The binder covered a largely helical surface of a DksA/TraR C4-type zinc finger domain protein from a marine metagenome, where charged side chains lay among hydrophobic ones. All structures and outcomes here were computed, with the effect of each change inferred from a predicted interface rather than measured.

The target sequence was: MNETKLASFRAKLEEIRFSIVGEVQEKYKSKKDNLNEPVADIAEDAVQSYDRQLMMGLGEQELRKLRLVEEAITKVDDGQYGVCLECERLIPEERLTVIPFASHCVDCLESIEKKNTGV

The binder, a nanobody, started as: EVQLVESGGGLVQTGDSLRLSCAASGSLSDVTSMAWFRQAPGKQRELVARVYGSGRTFYADFAKVRFTISRDTAKQTVYLQMSSLRPEDTAVYYCAVKLLLVKYWGQGTQVTVSS

Predicted complex (target, then binder):
């Protein structure tokens, strides 16, 4: 995957992250409702209490999605984006186009889902 | 407040082994990765190894054979076992932990490998 395609997928992942985080961030901001305190510019790396409060505002499925998105962004940085976590084969670009945070190819995902339901 | 404390660095000779440790002093939840980076004088900080939230590991090419990353989730600790150390491994080694959106860095621990 060339650098231009990787940058495009990274931008899609960041957009998805913003759609999740922005929704919760608005809810959190509304609850705090304290405009008198100084608003520090929040870097993603510096706000540990923000992560904790973000989780309080998200359902389990949205948290799972956010974890997948963050891991996918990290894999872009590592040169590992699009590698299936289970079998290490490349996830087809057509699948990544639809689900940029996909961590497994379809075959491995089906195998994992059968395992979880079959206990 | 989460703080990362690295330990295990020091001065060693070519061929020696070291085990670096990085322990979190606060509660961690939803860790998406733990990693070791290193920075030699005058060089950019570079990834050494990462363990993702899934447990899967990734290594830089120079580390693949000689270094092993592992974690103890119960103790909130990540380790870097380094073997067959060379003078070019001389650097400050940094622990990094990423939650959902927030990334923590340790202070770094110096590793010096003499010839």
């Amino acid at each position: 995957m060339n650098e231009t395609k990787l940058a495009s997928f990274r931008a899609k992942l960041e957009e998805i992250r913003f759609s999740i985080v922005g929704e919760v961030q608005e809810k959190y901001k509304s609850k705090k409702d304290n405009l008198n305190e100084p608003v520090a510019d929040i870097a993603e790396d510096a706000v540990q209490s923000y992560d904790r409060q973000l989780m309080m505002g998200l359902g389990e499925q949205e948290l799972r999605k956010l974890r997948l998105v963050e891991e996918a962004i990290t894999k872009v940085d590592d040169g590992q984006y699009g590698v299936c976590l289970e079998c290490e084969r490349l996830i087809p670009e057509e699948r990544l186009t639809v689900i940029p945070f996909a961590s497994h190819c379809v075959d491995c995902l089906e195998s994992i889902e059968k395992k979880n339901t079959g206990v | 407040e989460v703080q990362l404390v690295e330990s295990g660095g020091g001065l060693v000779q070519t061929g020696d082994s070291l085990r670096l440790s990085c322990a979190a002093s606060g509660s961690l939840s939803d860790v998406t990765s733990m990693a070791w980076f290193r920075q030699a004088p005058g060089k950019q900080r570079e990834l050494v190894a990462r363990v993702y939230g899934s447990g899967r590991t990734f290594y830089a090419d120079f580390a693949k054979v000689r270094f092993t990353i592992s974690r103890d989730t119960a103790k909130q600790t990540v380790y870097l076992q380094m073997s067959s150390l060379r003078p070019e491994d001389t650097a400050v080694y940094y622990c990094a932990v990423k939650l959902l959106l927030v990334k923590y860095w340790g202070q770094g621990t110096q590793v010096t490998v003499s010839s």

Numbering ran sequentially along each chain, without an antibody scheme. Each candidate was built on the working design, the best so far, and its changes were kept only if they improved on it.

The first candidate combined R50A in CDR2 with L101V in CDR3, and its predicted hold on the target was far looser than the starting design's. Binder R50 had formed a salt bridge with target D78, while L101 had nestled against target R17, V21, Y50 and L54. No reliable pose emerged, and neither change could be blamed alone.

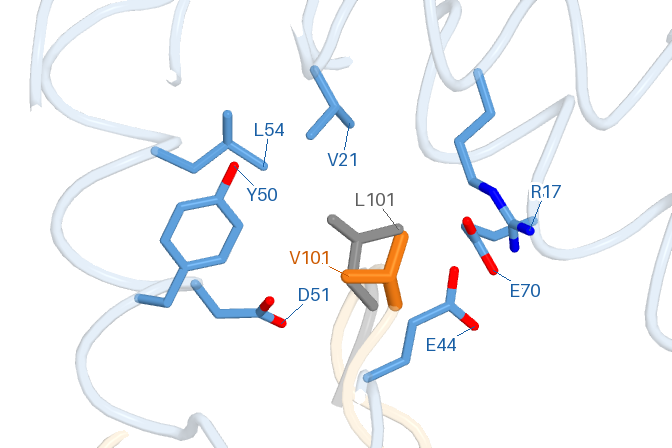
L101V is laid onto the earlier pose, with the old side chain gray, the new one orange and target residues, including R17, Y50 and L54, blue. Throughout, dashed lines are the polar contacts of just the one model drawn; only those that persist from model to model count as bonds in the text.

Carrying S29G and D30A in CDR1, the binder formed a weaker modelled interaction than the working design. Alanine still touched target M55 but gave up the salt bridge to target R67. S29 had only grazed the target, though glycine there may have made the loop more flexible.

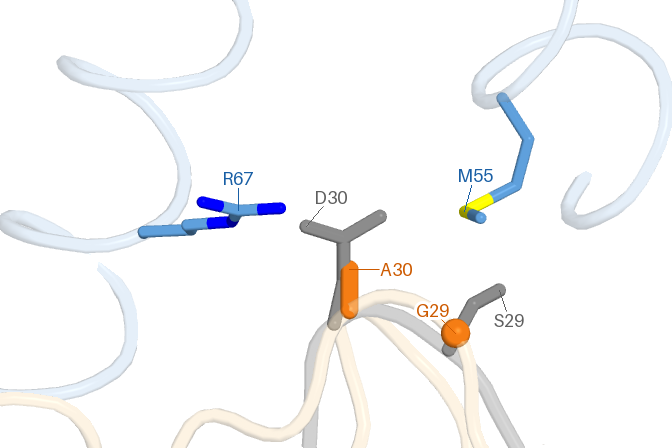
D30A and S29G are shown with target M55 and R67.

D30Y alone was predicted to leave the binder about as able to bind. The tyrosine lay against target M55, L63 and R67, so broader packing may have made up for the lost salt bridge.

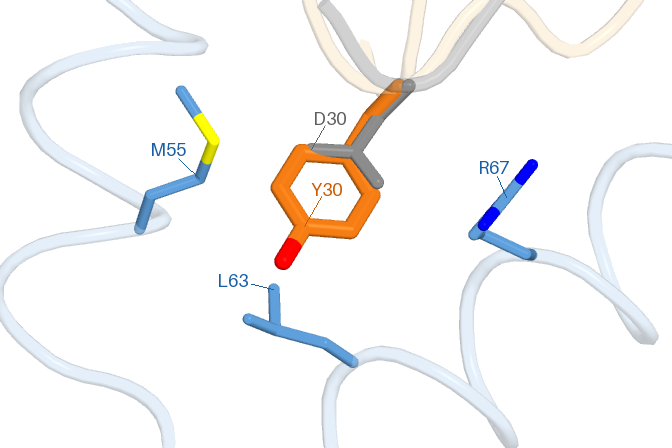
D30Y is shown with target M55, L63 and R67.

After Y52Q in CDR2 and V102N in CDR3, the binder was expected to hold on far more loosely, and it could not be placed with confidence. Y52 had rested on target E71, T74 and K75 and hydrogen-bonded to D78; V102 had touched target V47 and D51. Smaller or more polar replacements could have disrupted either patch.

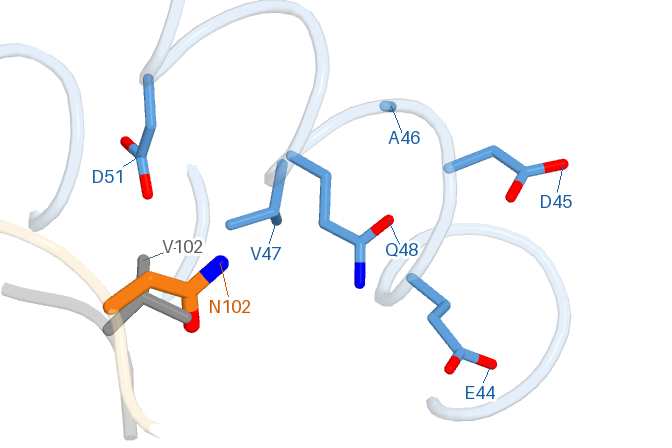
V102N is shown with target V47, Q48 and D51.

With R56Q in CDR2 and V102D, the computed hold was neither firmer nor looser. Q56 exchanged a salt bridge to target E88 for a hydrogen bond to target K75. In a shifted pose, D102 made backbone-mediated hydrogen bonds with target D51, despite their like charges. This tolerance at 102 hinted that Y52Q had been the costlier change in the previous candidate.

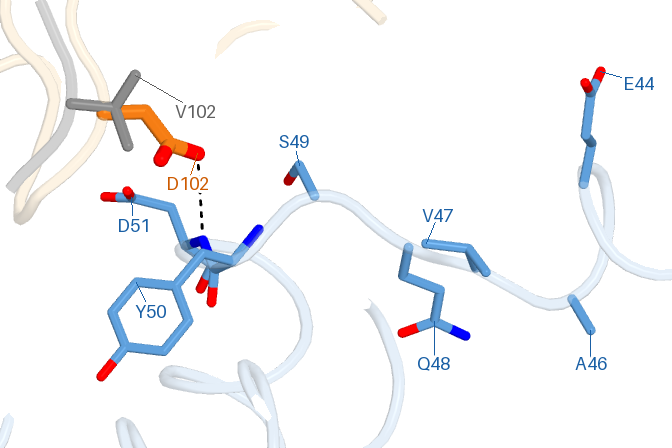
V102D is shown with target V47, Y50 and D51.

The candidate bearing G53A in CDR2 and L101R had a far weaker predicted interaction, with no dependable pose. Arginine would have brought positive charge near target R17, while alanine may have strained the loop where G53 skimmed target E71. The two possibilities were not separated.

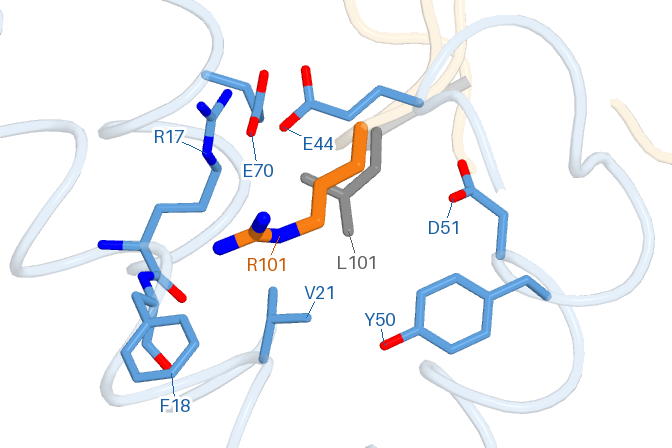
L101R is laid onto the earlier pose near target R17, V21 and Y50.

L101S and Y104H, both in CDR3, left the binder about as able to bind in the model. Serine lost the leucine's packing and only brushed target D51 and E70, and histidine dropped the hydrogen bond to target Q48. Binder T32 gained contact with target E70, but that hardly explained why the losses cost so little.

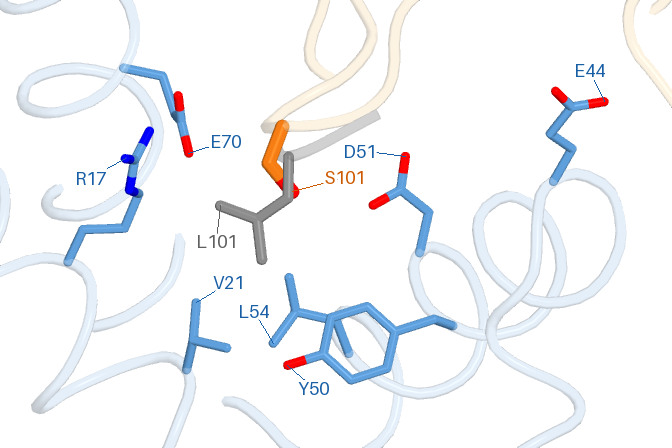
L101S is shown with target R17, Y50, D51 and E70.

After D30L, the binder was predicted to hold on about as tightly as the working design. Leucine kept contact with target M55 without bridging to R67, and binder L100 moved from target M55 to L54. As with tyrosine, the salt bridge seemed dispensable given a sizeable hydrophobic replacement.

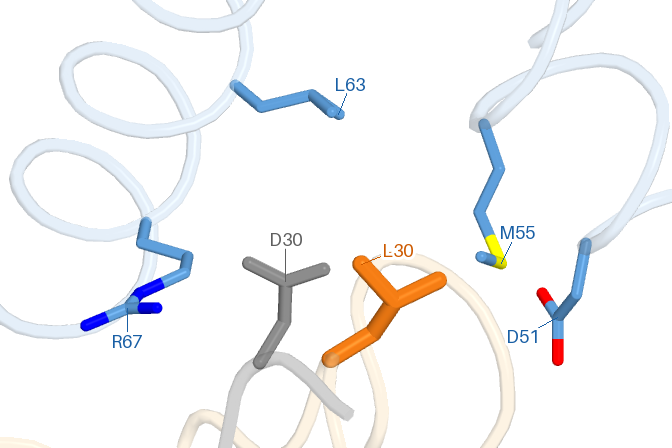
D30L is shown with target M55, L63 and R67.

Judged against the working design, S29T with S54G in CDR2 gave much the same modelled hold. T29 made no lasting contact, and G54 lost the serine's contact with target L85, while binder D30 added packing against target R67. Neither serine appeared essential.

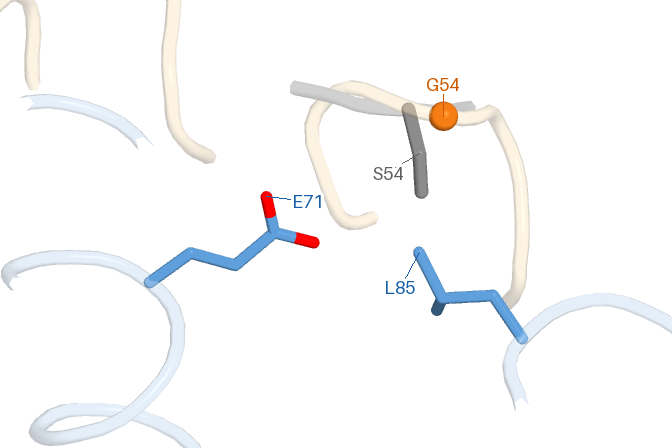
S54G is shown with target E71 and L85.

Carrying Y104E, the binder formed a weaker predicted interaction. The hydrogen bond to target Q48 vanished, the pose moved, and binder L101 and V102 lost contacts with target D51. Histidine had shed the same Q48 bond without evident cost, so the likelier problem was negative charge near an acidic part of the target.

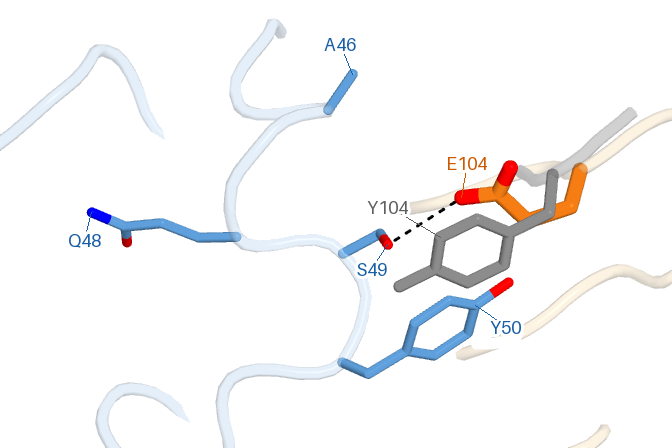
Y104E is shown with target A46, Q48 and Y50.

S33P in CDR1 with L101Y was expected to leave the binder much less able to bind, and no convincing pose was found. S33 had scarcely reached target T74, but proline could have distorted the backbone. Alternatively, tyrosine may have been too bulky for the leucine's site.

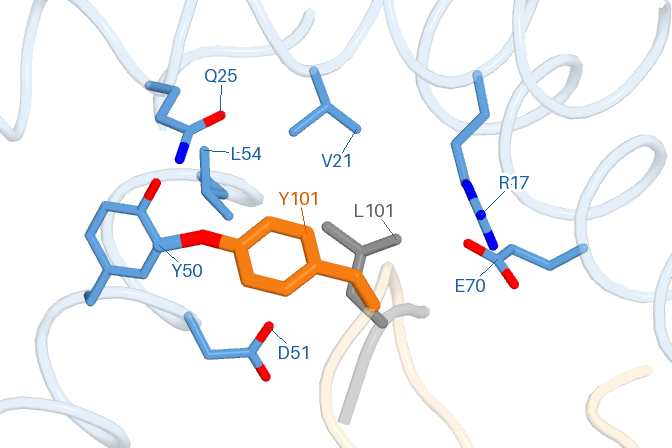
L101Y is shown with target R17, V21, Y50 and L54.

After L99F and L100S in CDR3, the modelled binder held on far more loosely, and its placement became uncertain. L99 had touched target D51, and L100 had sat against target M55, L66 and R67. Stripping a leucine from that largely hydrophobic patch was a plausible cause, although crowding by phenylalanine could not be excluded.

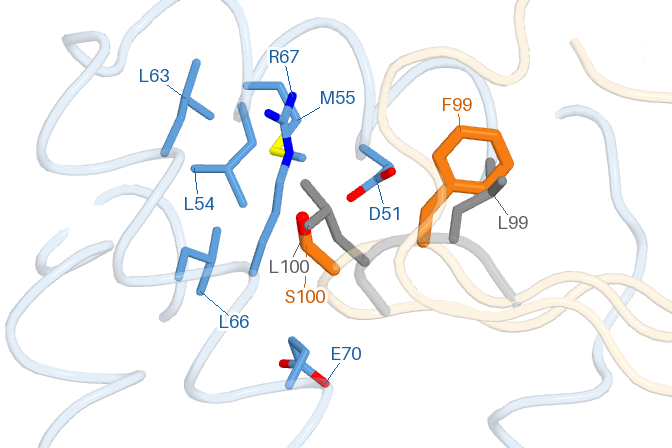
L100S and L99F are shown with target D51, M55, L66 and R67.

With R56Q and the CDR3 change K103N, the predicted hold was firmer than that of the working design, still the starting sequence. Q56 again traded the salt bridge with target E88 for a hydrogen bond to K75, staying against L85. Removing a positive charge near that lysine may have helped, yet R56Q had brought no gain alongside V102D. Position 103 had no stable contact before or after, leaving its role unexplained. Both changes were kept.

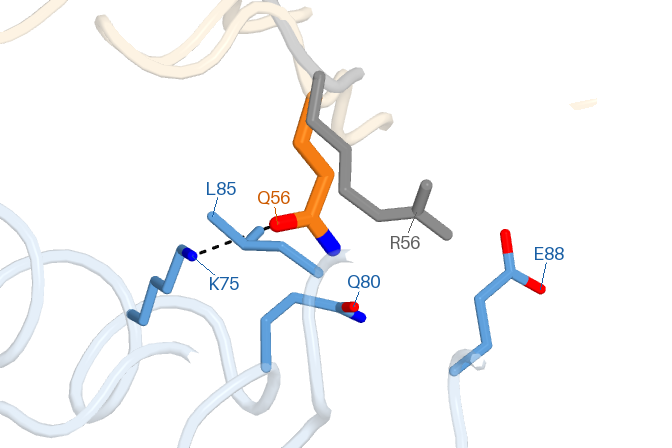
R56Q is shown with target K75, L85 and E88.

With S33Y added, the binder formed a stronger computed interaction than the new working design. The serine had made no persistent contact, whereas tyrosine reached target T74, and binder L99 gained contact with target M55. The ring probably filled space that serine had left empty. This change was carried forward.

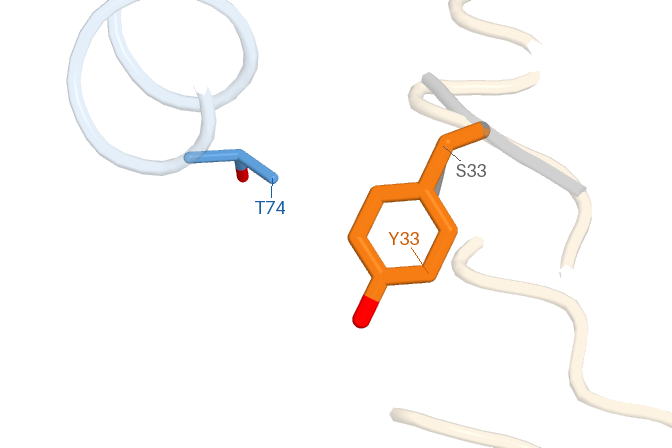
S33Y is shown with target T74.

D30Y with S54D was predicted to leave the binder better able to bind, and both joined the working design. Y30 spread from target R67 onto L63 and R64. D54 formed a salt bridge with target K75, despite sitting near the like-charged E71. Binder V31 and G53 gained backbone hydrogen bonds to target R67 and E71 respectively, while L100 let go of target D51. Since D30Y alone had been neutral, S54D may have mattered more, though the surrounding sequence had changed.

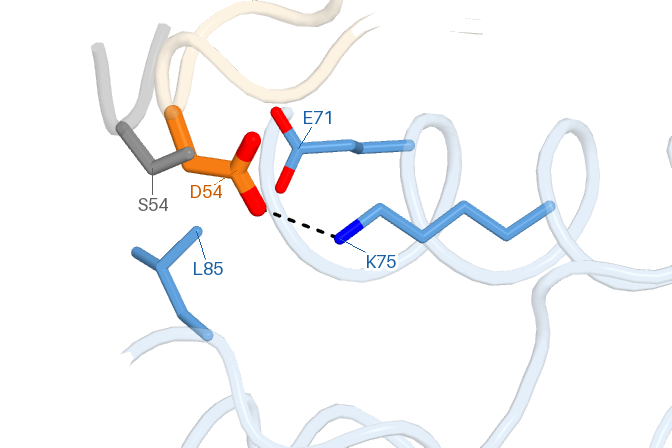
S54D is shown with target E71, K75 and L85.

After T57V in CDR2, the binder was expected to hold on about as tightly as the working design. Threonine had only skirted target Q80 and valine made no consistent contact, as suited a peripheral position.

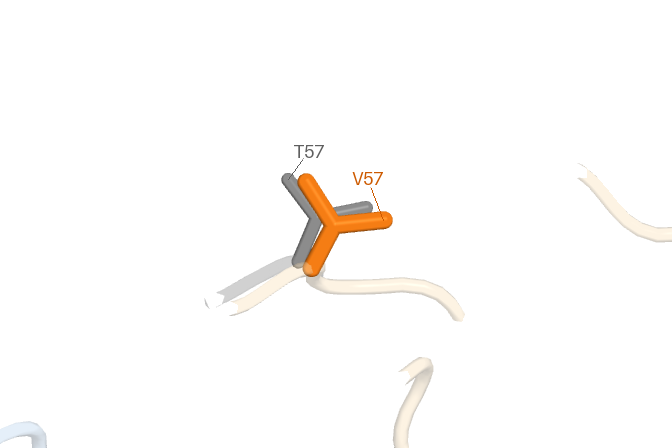
T57V is shown with no target residue close enough to draw.

Y30D with T32N, both in CDR1, made the predicted hold far looser. D30 regained its salt bridge to target R67 but lacked the ring's contacts with L63 and R64. N32 bonded to the backbone of target R67 instead of resting on E70 and E71, and the backbone hydrogen bonds of binder V31 and G53 disappeared. The pair seemed to unsettle both CDR1 and CDR2.

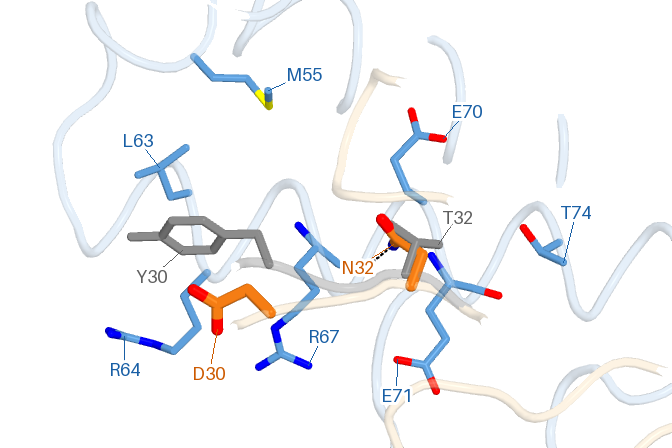
Y30D and T32N are shown with target L63, R64, R67, E70 and E71.

Carrying F58H in CDR2 and L101I, the binder formed a modelled interaction that roughly matched the working design's. Histidine preserved the ring's packing against target D78 and Q80 and added a hydrogen bond to Q80. Isoleucine retained target Y50, L54, L66 and E70 but lost R17 and Q25. Similar shapes apparently did similar work, and neither change was kept.

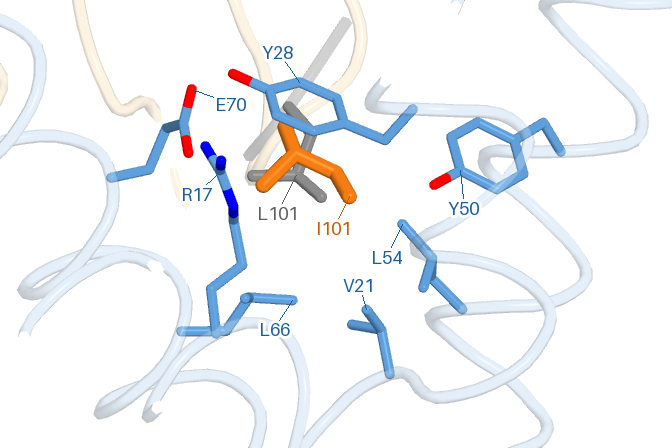
L101I is shown with target Y50, L54, L66 and E70.

The best design carried D30Y, S33Y, S54D, R56Q and K103N. Its interface was modelled with confidence, and it was predicted to bind far better than the start.

Its sequence was: EVQLVESGGGLVQTGDSLRLSCAASGSLSYVTYMAWFRQAPGKQRELVARVYGDGQTFYADFAKVRFTISRDTAKQTVYLQMSSLRPEDTAVYYCAVKLLLVNYWGQGTQVTVSS

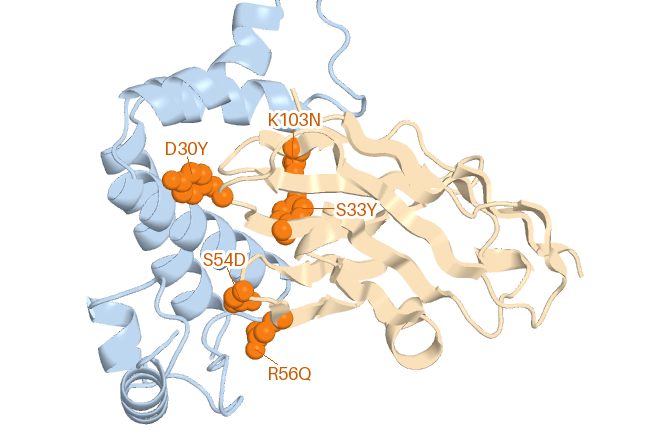
The whole final complex is shown with the target pale blue, the binder pale orange and side chains that differ from the start as orange spheres.

The predictions favored aromatic packing along the target's helical surface, with binder Y30 on target L63, R64 and R67, Y33 on target T74, and Y52 on target E71, T74 and K75. Of the retained changes, only S33Y showed a benefit alone. Matched polar partners accompanied the rings: binder R50 with target D78, K98 with target E70, and D54 and Q56 with target K75. In CDR3, L100 and L101 covered the hydrophobic patch around target L54 and L66, although candidates with isoleucine or even serine at 101 fared about as well.

The predictions disfavored glutamate at binder position 104. The other warnings came from paired changes and were less certain: removing R50, Y52 or L100, placing valine, arginine or tyrosine at 101, introducing proline at 33 or alanine at 53, shrinking 29 and 30 together, or replacing Y30 and T32 with aspartate and asparagine.